User: The target is a CopY/TcrY family copper transport repressor from Eubacteriales.

Target sequence: MEYNISEAEWEVMRTLWECGEPMTSAEIVARVEDLRGRSPRTIKTLLQRLVAKGFVTFTIDAADSRVYHYSAAVSEDICVKRENHDFVSLYYKGDVAGMLARFIGDSELSRDQIEALTALLAEKKEDAP

Starting minibinder: SKLEQLVEIAKKAYRQRTRESRGAFMFLYEAILEEAKREPEVAERNERKIRRLRDQLYEVVSQ

Folding the sequences together gives this model.
Amino acid sequence: MEYNISEAEWEVMRTLWECGEPMTSAEIVARVEDLRGRSPRTIKTLLQRLVAKGFVTFTIDAADSRVYHYSAAVSEDICVKRENHDFVSLYYKGDVAGMLARFIGDSELSRDQIEALTALLAEKKEDAP
Amino acid sequence: SKLEQLVEIAKKAYRQRTRESRGAFMFLYEAILEEAKREPEVAERNERKIRRLRDQLYEVVSQ
């Protein structure tokens, strides 16, 4: 199953992660509309899509059944790991080292920066089964 | 510090705008999140830079 999160959907997810507490649609709209200029209708549609995709969950307000309190169902760390895995699988057949070697070859990294990146790659390889 | 080194490499990767540099950026951001847990004081000093990288990540992953 393939889940692509659009730029607009990432903006909603970011808002939820930054808040760290459940938010109503009105609170999300206020935050996202003020920062990004997206309409309330668009933001509500994005929330519905994210719920359907399993990235957002909600509870119903105890006093008003029309009010939903939305939370991120997936942490930022997990979303980033999923996107990294999907990208490397799709474009590099899982070859992180080859991807990084091409980046290093095309960039103006200092020797210390190259060493830092190489050490990071070595750490990941040692953790592989 | 290791966290600050990773942040500077990620900034360079973002500016290059190639498929390889996008992949490198995503890899580096994952490592930055992990390293920030180990160096909370350094992460706090670099909060604005890390927040900017997060905004840039969301652009990168959305294609």
């Amino acid at each position: 199953m393939e889940y692509n999160i659009s730029e607009a959907e990432w903006e909603v997810m970011r808002t939820l992660w930054e808040c760290g507490e459940p938010m109503t649609s009105a609170e999300i709209v206020a935050r996202v509309e003020d920062l990004r200029g997206r309409s309330p209708r668009t933001i509500k549609t994005l929330l519905q899509r994210l719920v359907a995709k399993g990235f957002v969950t909600f509870t119903i307000d105890a006093a008003d059944s029309r009010v939903y309190h939305y939370s991120a169902a997936v942490s930022e760390d997990i979303c980033v790991k999923r996107e990294n895995h999907d990208f490397v699988s799709l474009y590099y057949k899982g070859d992180v080292a080859g991807m990084l070697a091409r980046f290093i070859g095309d960039s103006e990294l200092s020797r210390d920066q190259i060493e830092a990146l190489t050490a990071l790659l070595a750490e990941k390889k040692e953790d592989a089964p | 510090s290791k966290l600050e080194q990773l942040v500077e490499i990620a900034k360079k990767a973002y500016r290059q705008r190639t498929r390889e540099s996008r992949g490198a950026f995503m890899f580096l951001y994952e490592a930055i999140l992990e390293e920030a847990k180990r160096e909370p004081e350094v992460a706090e000093r670099n909060e604005r830079k890390i927040r900017r990288l997060r905004d840039q990540l969301y652009e990168v992953v959305s294609q």

Advisor: All structures and binding changes here are computed predictions, not laboratory measurements.

User: The first variant combines Glu20→Asp and Met26→Glu in binder helix 2. Glu20 touches target Tyr92, Arg102 and Phe103, near the like-charged Asp106; Met26 lies against target Glu83, Asn84 and Phe87. Is it true that binding would be unaffected?

Advisor: No, predicted binding drops, so the starting design remains the parent, the best so far. Asp20 forms a salt bridge with target Arg102 but loses the aromatic contacts, and Glu26 makes no lasting contact. Either loss could be responsible.

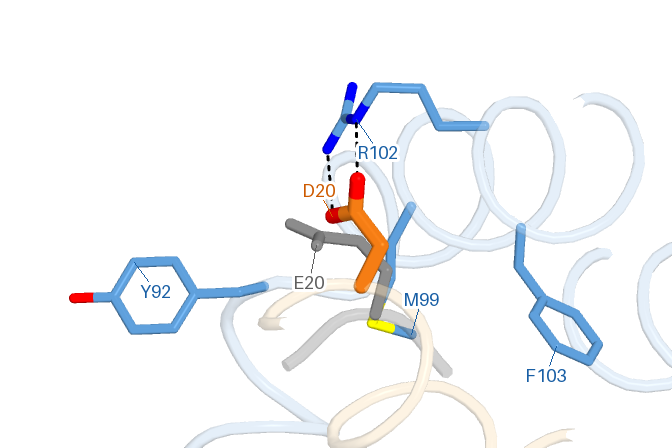
Glu20→Asp beside target Tyr92, Met99, Arg102 and Phe103, with the old side chain gray, the new one orange and target residues blue. Here and below, any dashes link polar atoms that lie close in one sampled model; the description keeps to bonds found in a majority of the models.

User: Could Glu20→Leu with Glu35→Arg boost affinity? Glu35, also in helix 2, has no stable target contact.

Advisor: Yes, predicted binding improves, and this becomes the parent. Leu20 nestles among target Tyr92, Met99, Arg102, Phe103 and Asp106, while Arg35 only grazes target Glu123. Leucine plausibly suits this largely nonpolar patch and removes repulsion from Asp106, though neither mutation is tested alone.

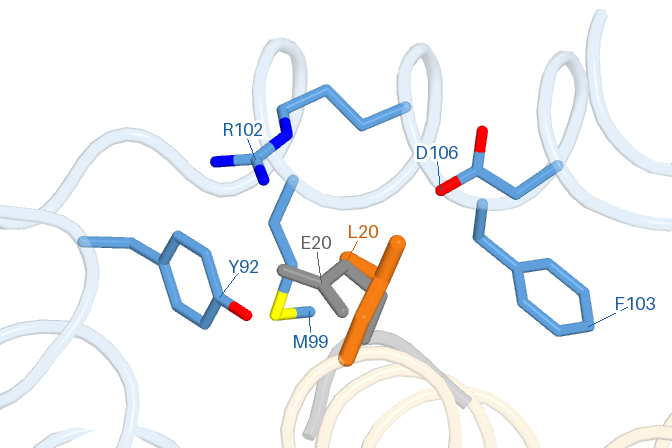
Glu20→Leu among target Tyr92, Met99, Arg102, Phe103 and Asp106.

User: How would you categorise Arg51→Glu, at a helix 3 position with no persistent target contact?

Advisor: Affinity-neutral in the model, so the parent stays. Glu51 does not engage the target either, which probably explains why reversing the charge matters little.

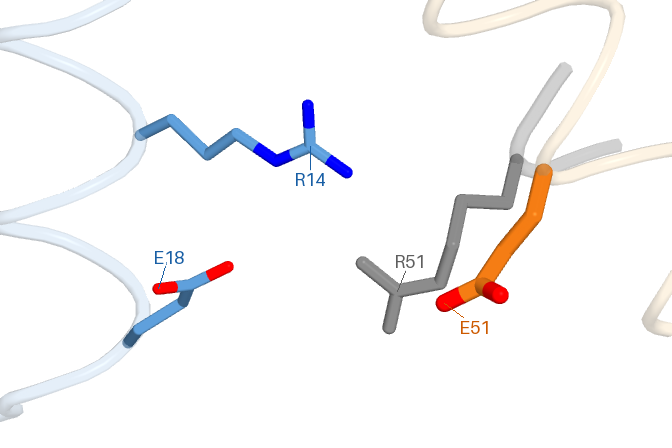
Arg51→Glu with target Arg14 and Glu18.

User: Loop residue Gln16 hydrogen-bonds to target Ser107. Glu30, in helix 2, touches target Val80 and Lys81, hydrogen-bonds to Asn84 and pairs with Lys124. Is Gln16→Trp with Glu30→Trp a gain or a loss?

Advisor: A large predicted loss. Trp16 rests on target Ser107 and Trp30 on Asp77, Lys81 and Lys124, but the old hydrogen bonds and salt bridge disappear, as does binder Glu34's bridge to Lys81. Bulky rings seem poor substitutes for these polar links.

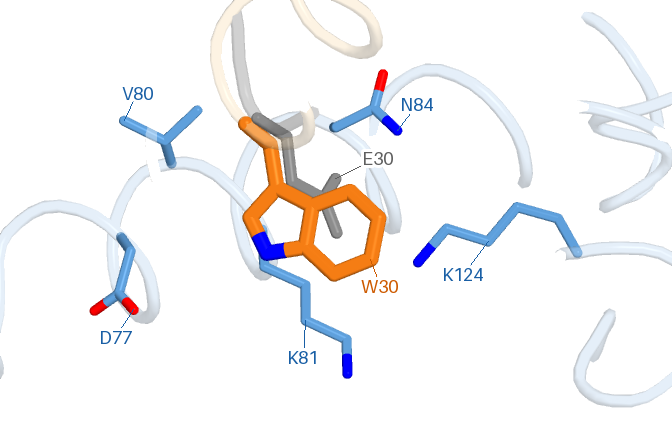
Glu30→Trp near target Asp77, Val80, Lys81, Asn84 and Lys124.

User: Leu33, in helix 2, touches target Glu76 and Asp77. Arg54, in helix 3, bridges to target Glu18 and Glu76 but sits near Arg14. Would Leu33→Arg with Arg54→Glu leave binding unaffected?

Advisor: Yes, predicted binding is essentially unchanged, and neither is kept. Arg33 forms salt bridges with target Glu76 and Asp77, whereas Glu54 loses the old bridges and faces Glu76's like charge. The effects may cancel.

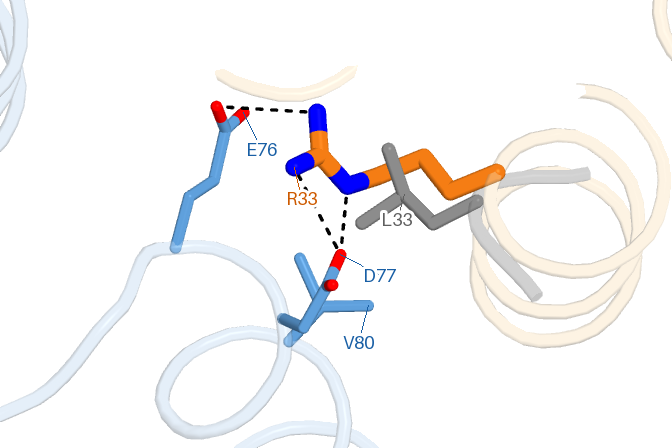
Leu33→Arg beside target Glu76, Asp77 and Val80.

User: Could Gly23→Arg with Phe27→Tyr strengthen binding? In helix 2, Gly23 brushes target Phe87 and Met99, and Phe27 contacts Val96, Leu100, Leu120 and Lys124.

Advisor: No, predicted binding falls sharply. Arg23 reaches target Glu83 and Phe87, and Tyr27 touches Val96, Met99 and Leu100, but binder Arg19, Leu20 and Met26 all lose contacts. Arginine may crowd a tight spot, or tyrosine's hydroxyl may suit the greasy surroundings poorly.

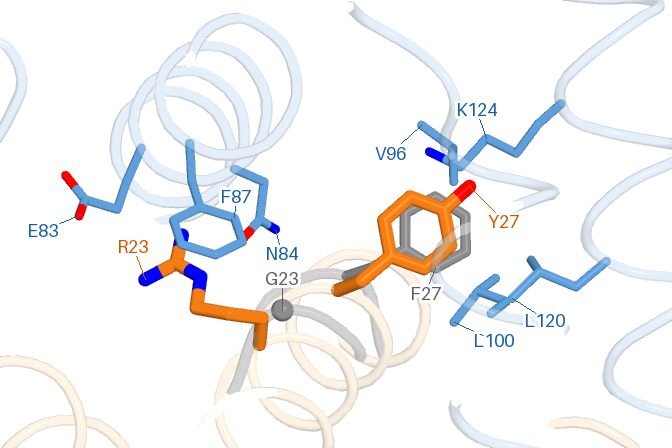
Gly23→Arg and Phe27→Tyr with target Glu83, Asn84, Phe87, Val96, Leu100, Leu120 and Lys124.

User: Categorise Gln5→Thr in helix 1, where the glutamine rests on target Ala116.

Advisor: Predicted to be affinity-neutral, and not carried forward. Thr5 touches target Gln113 and Ala116, while binder Lys12 and Leu28 lose some packing. A shorter side chain apparently serves equally well.

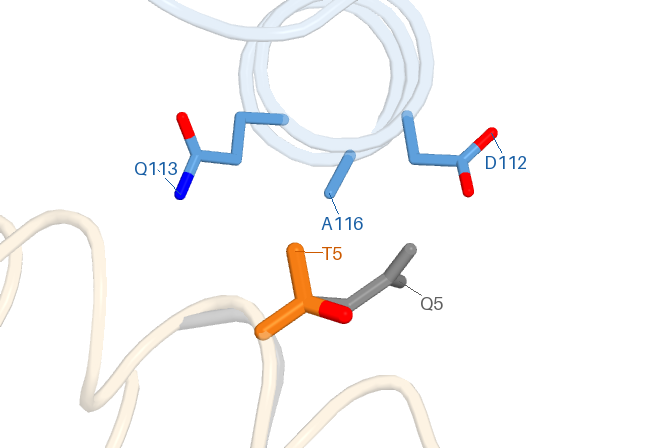
Gln5→Thr near target Asp112, Gln113 and Ala116.

User: Neighbouring Leu6 only skims target Leu120. Is Leu6→His a gain or a loss?

Advisor: Seemingly neither: predicted binding holds, and the parent stays. His6 sits more fully against target Leu120, but this contact is probably too peripheral to matter.

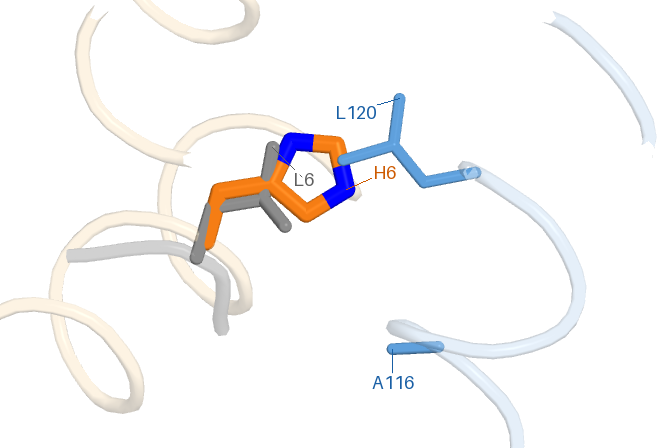
Leu6→His beside target Ala116 and Leu120.

User: Is binding indifferent to Met26→Lys with Arg38→Tyr? Met26 still lies on target Glu83, Asn84 and Phe87, while Arg38, further along helix 2, grazes Glu123.

Advisor: No, predicted binding drops steeply. The model finds no reliable arrangement of the complex, so new contacts cannot be read. Placing a charge where methionine covers target Phe87 is a plausible cause, but Tyr38 could contribute.

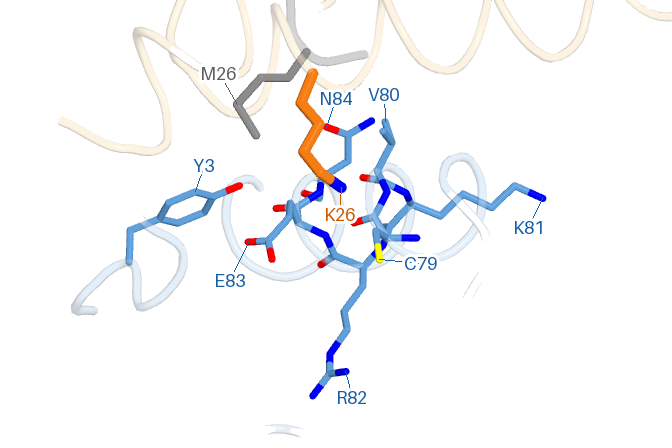
Met26→Lys overlaid on the parent's pose, near target Val80, Lys81, Glu83 and Asn84.

User: Could Arg54→Pro raise affinity? The parent's arginine pairs with target Glu18 and Glu76.

Advisor: No, predicted binding is far weaker, with no dependable placement. Since the variant containing Glu54 holds level, lost charge may not be the whole explanation. Proline lacks a backbone amide hydrogen and probably disrupts helix 3.

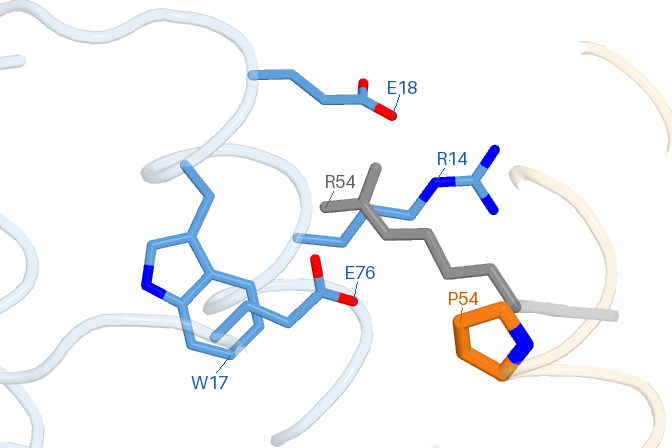
Arg54→Pro overlaid on the parent's pose, near target Arg14, Trp17, Glu18 and Glu76.

User: Ile9, in helix 1, sits against target Gln113 and Leu117. How does Ile9→His classify?

Advisor: Strongly affinity-reducing in the prediction, which leaves the binder's position uncertain. A polar, flat ring probably cannot replace isoleucine's branched hydrocarbon against target Leu117.

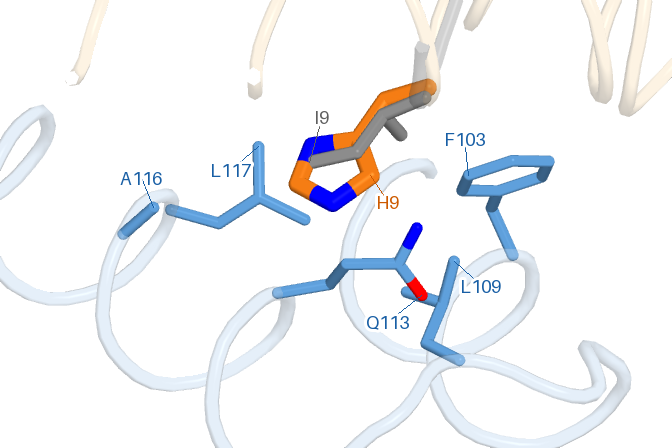
Ile9→His among target Phe103, Leu109, Gln113, Ala116 and Leu117.

User: Val61, near the end of helix 3, leans on target Trp10. Is Val61→Asp a gain or a loss?

Advisor: A large predicted loss, with no trustworthy docked structure. Aspartate would put a negative charge against target Trp10 and near Glu7 and Glu83, likely spoiling a hydrophobic contact.

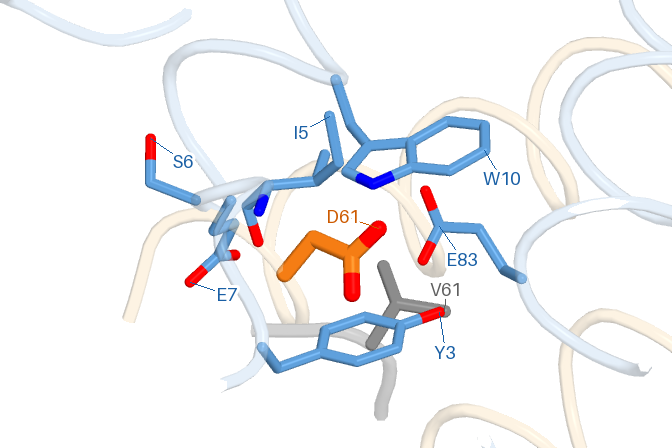
Val61→Asp overlaid on the parent's pose, near target Ser6, Glu7, Trp10 and Glu83.

User: Leu57, also in helix 3, just reaches target Val80. Is it true that Leu57→Tyr would make no difference?

Advisor: No, predicted binding rises, and this becomes the parent. Tyr57 lies against target Val80 and hydrogen-bonds to its backbone and to Asn84, while binder Arg54 and Tyr58 gain packing. The longer side chain seems to span a gap and bring its hydroxyl to polar partners.

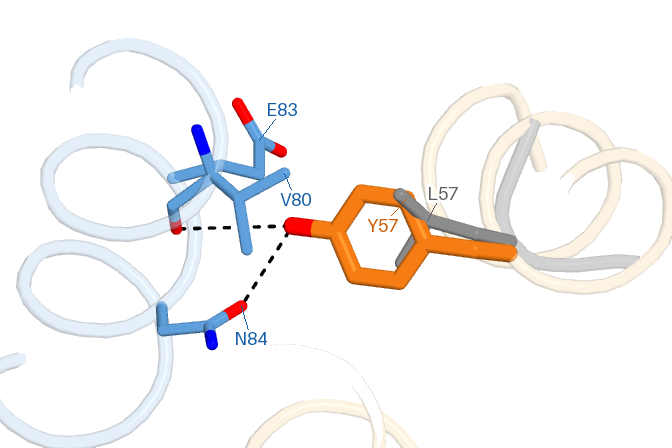
Leu57→Tyr beside target Val80, Glu83 and Asn84.

User: Could Gln5→Asn, shortening the residue that touches target Ala116, improve binding?

Advisor: No, predicted binding stays level, and the parent is retained. Asn5 only brushes target Asp112 and Ala116, again suggesting that this position contributes little.

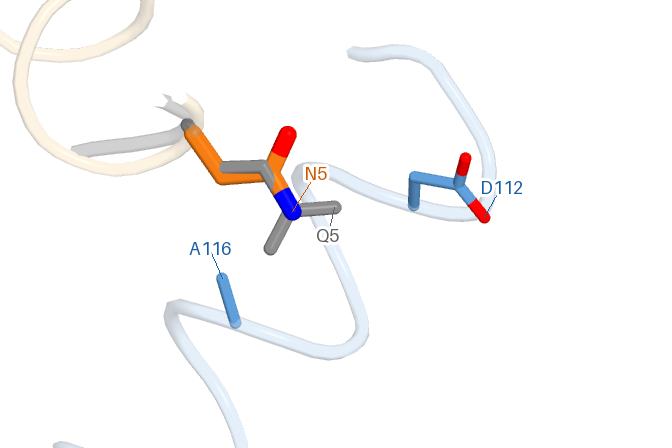
Gln5→Asn near target Asp112 and Ala116.

User: Categorise Gln16→Glu with Met26→Glu. Gln16 hydrogen-bonds to target Ser107, and Met26 covers Glu83, Asn84 and Phe87.

Advisor: Strongly affinity-reducing in the model, with no convincing bound structure. Glu26 would put a like charge beside target Glu83. Every variant that charges position 26 fares worse, although each carries a second mutation, so the blame remains uncertain.

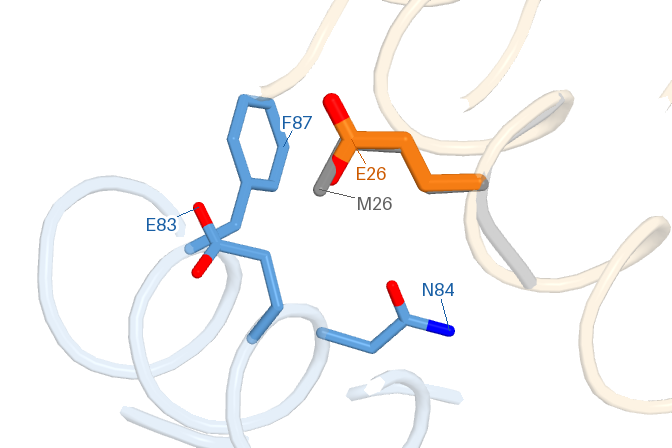
Met26→Glu overlaid on the parent's pose, beside target Glu83, Asn84 and Phe87.

User: Leu20 contacts target Tyr92, Met99, Arg102, Phe103 and Asp106. Is Leu20→His a gain or a loss?

Advisor: A predicted wash, so leucine stays. His20 keeps contact with target Tyr92, Arg102 and Phe103 and adds a side-chain hydrogen bond to Tyr92. The site may therefore need a fairly bulky residue without negative charge, not strictly a hydrophobic one.

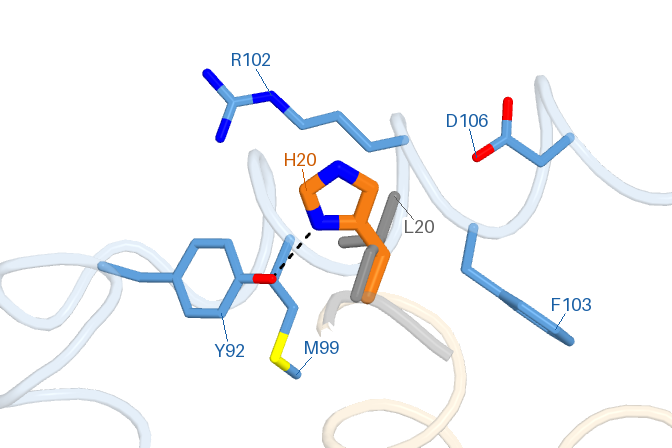
Leu20→His among target Tyr92, Met99, Arg102, Phe103 and Asp106.

User: Val42, in helix 3, makes no regular target contact. Would Val42→Ile leave binding unaffected?

Advisor: Yes, essentially, in the prediction, and it is not kept. Ile42 also stays clear of the target. Binder Phe27 swaps some partners, which this distant mutation does not readily explain.

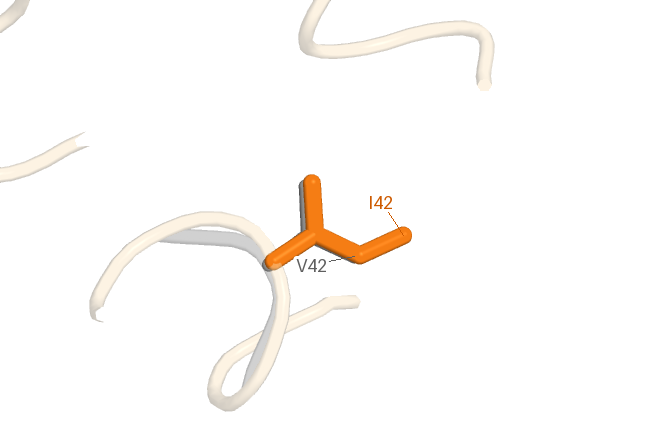
Val42→Ile, with no target residue close enough to draw.

User: Lys12, in helix 1, hydrogen-bonds to target Gln113 and the Glu108 backbone. Could Lys12→Tyr boost affinity?

Advisor: No, predicted binding holds steady, so lysine stays. Tyr12 retains the backbone bond and lies against target Phe103, Ser107 and Leu109, but the Gln113 bond and binder Gln16's bond to Ser107 vanish. New packing may simply offset them.

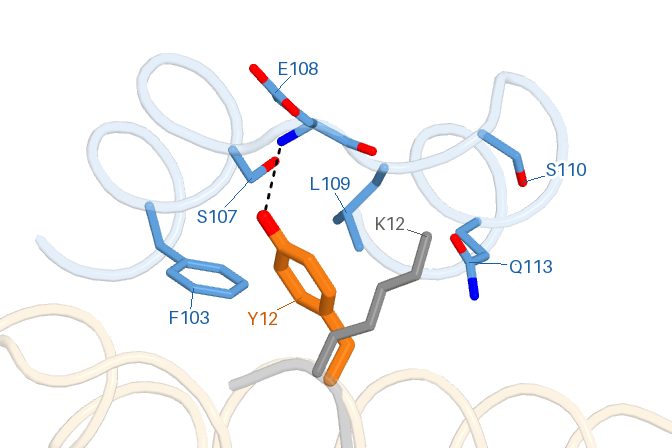
Lys12→Tyr near target Phe103, Ser107, Glu108, Leu109 and Gln113.

User: How would you categorise Gln5→Val with Phe27→Ile? Gln5 touches target Ala116, and Phe27 now contacts Asn84, Val88, Val96 and Met99.

Advisor: Affinity-neutral as modelled, leaving the parent in place. Val5 touches target Gln113 and Ala116, and Ile27 contacts Asn84, Val96 and Leu100. Position 27 apparently accepts a nonpolar side chain without a ring.

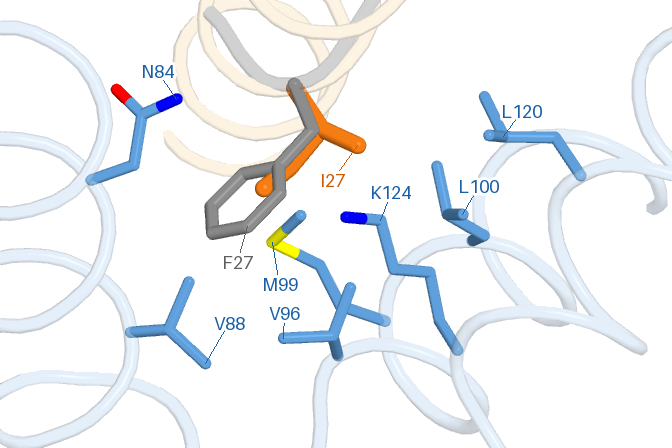
Phe27→Ile among target Asn84, Val88, Val96, Met99 and Leu100.

User: Which design is best overall?

Advisor: The one carrying Glu20→Leu, Glu35→Arg and Leu57→Tyr. It is predicted to bind far better than the start, with a confidently modelled interface.

Final sequence: SKLEQLVEIAKKAYRQRTRLSRGAFMFLYEAILERAKREPEVAERNERKIRRLRDQYYEVVSQ

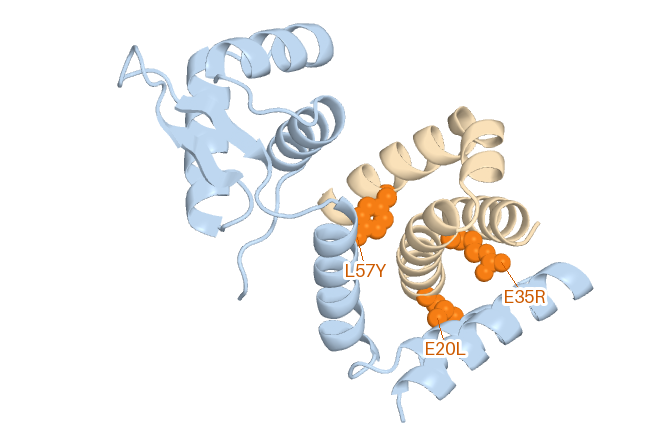
The final complex, with the target pale blue, the binder pale orange and side chains that differ from the start as orange spheres.

User: What does this target want from a binder?

Advisor: The predictions favor nonpolar contacts from all three helices: binder Ile9 on target Leu117, Met26 on Phe87, Phe27 or isoleucine near Val96, and Val61 with Tyr58 on Trp10. Leucine or histidine suits binder position 20 beside target Tyr92 and Phe103, and tyrosine at 57 adds hydrogen bonds to Val80 and Asn84.

Polar links appear worth preserving, including binder Glu30 to target Asn84 and a positive side chain near target Glu76. Binder positions 5, 6, 12, 42 and 51 tolerate the substitutions tried.

The predictions argue against histidine at binder position 9, proline at 54 and aspartate at 61. Less certainly, because these mutations come in pairs, they disfavor acid at 20, charge at 26, tryptophan at 16 and 30, and arginine at 23 with tyrosine at 27.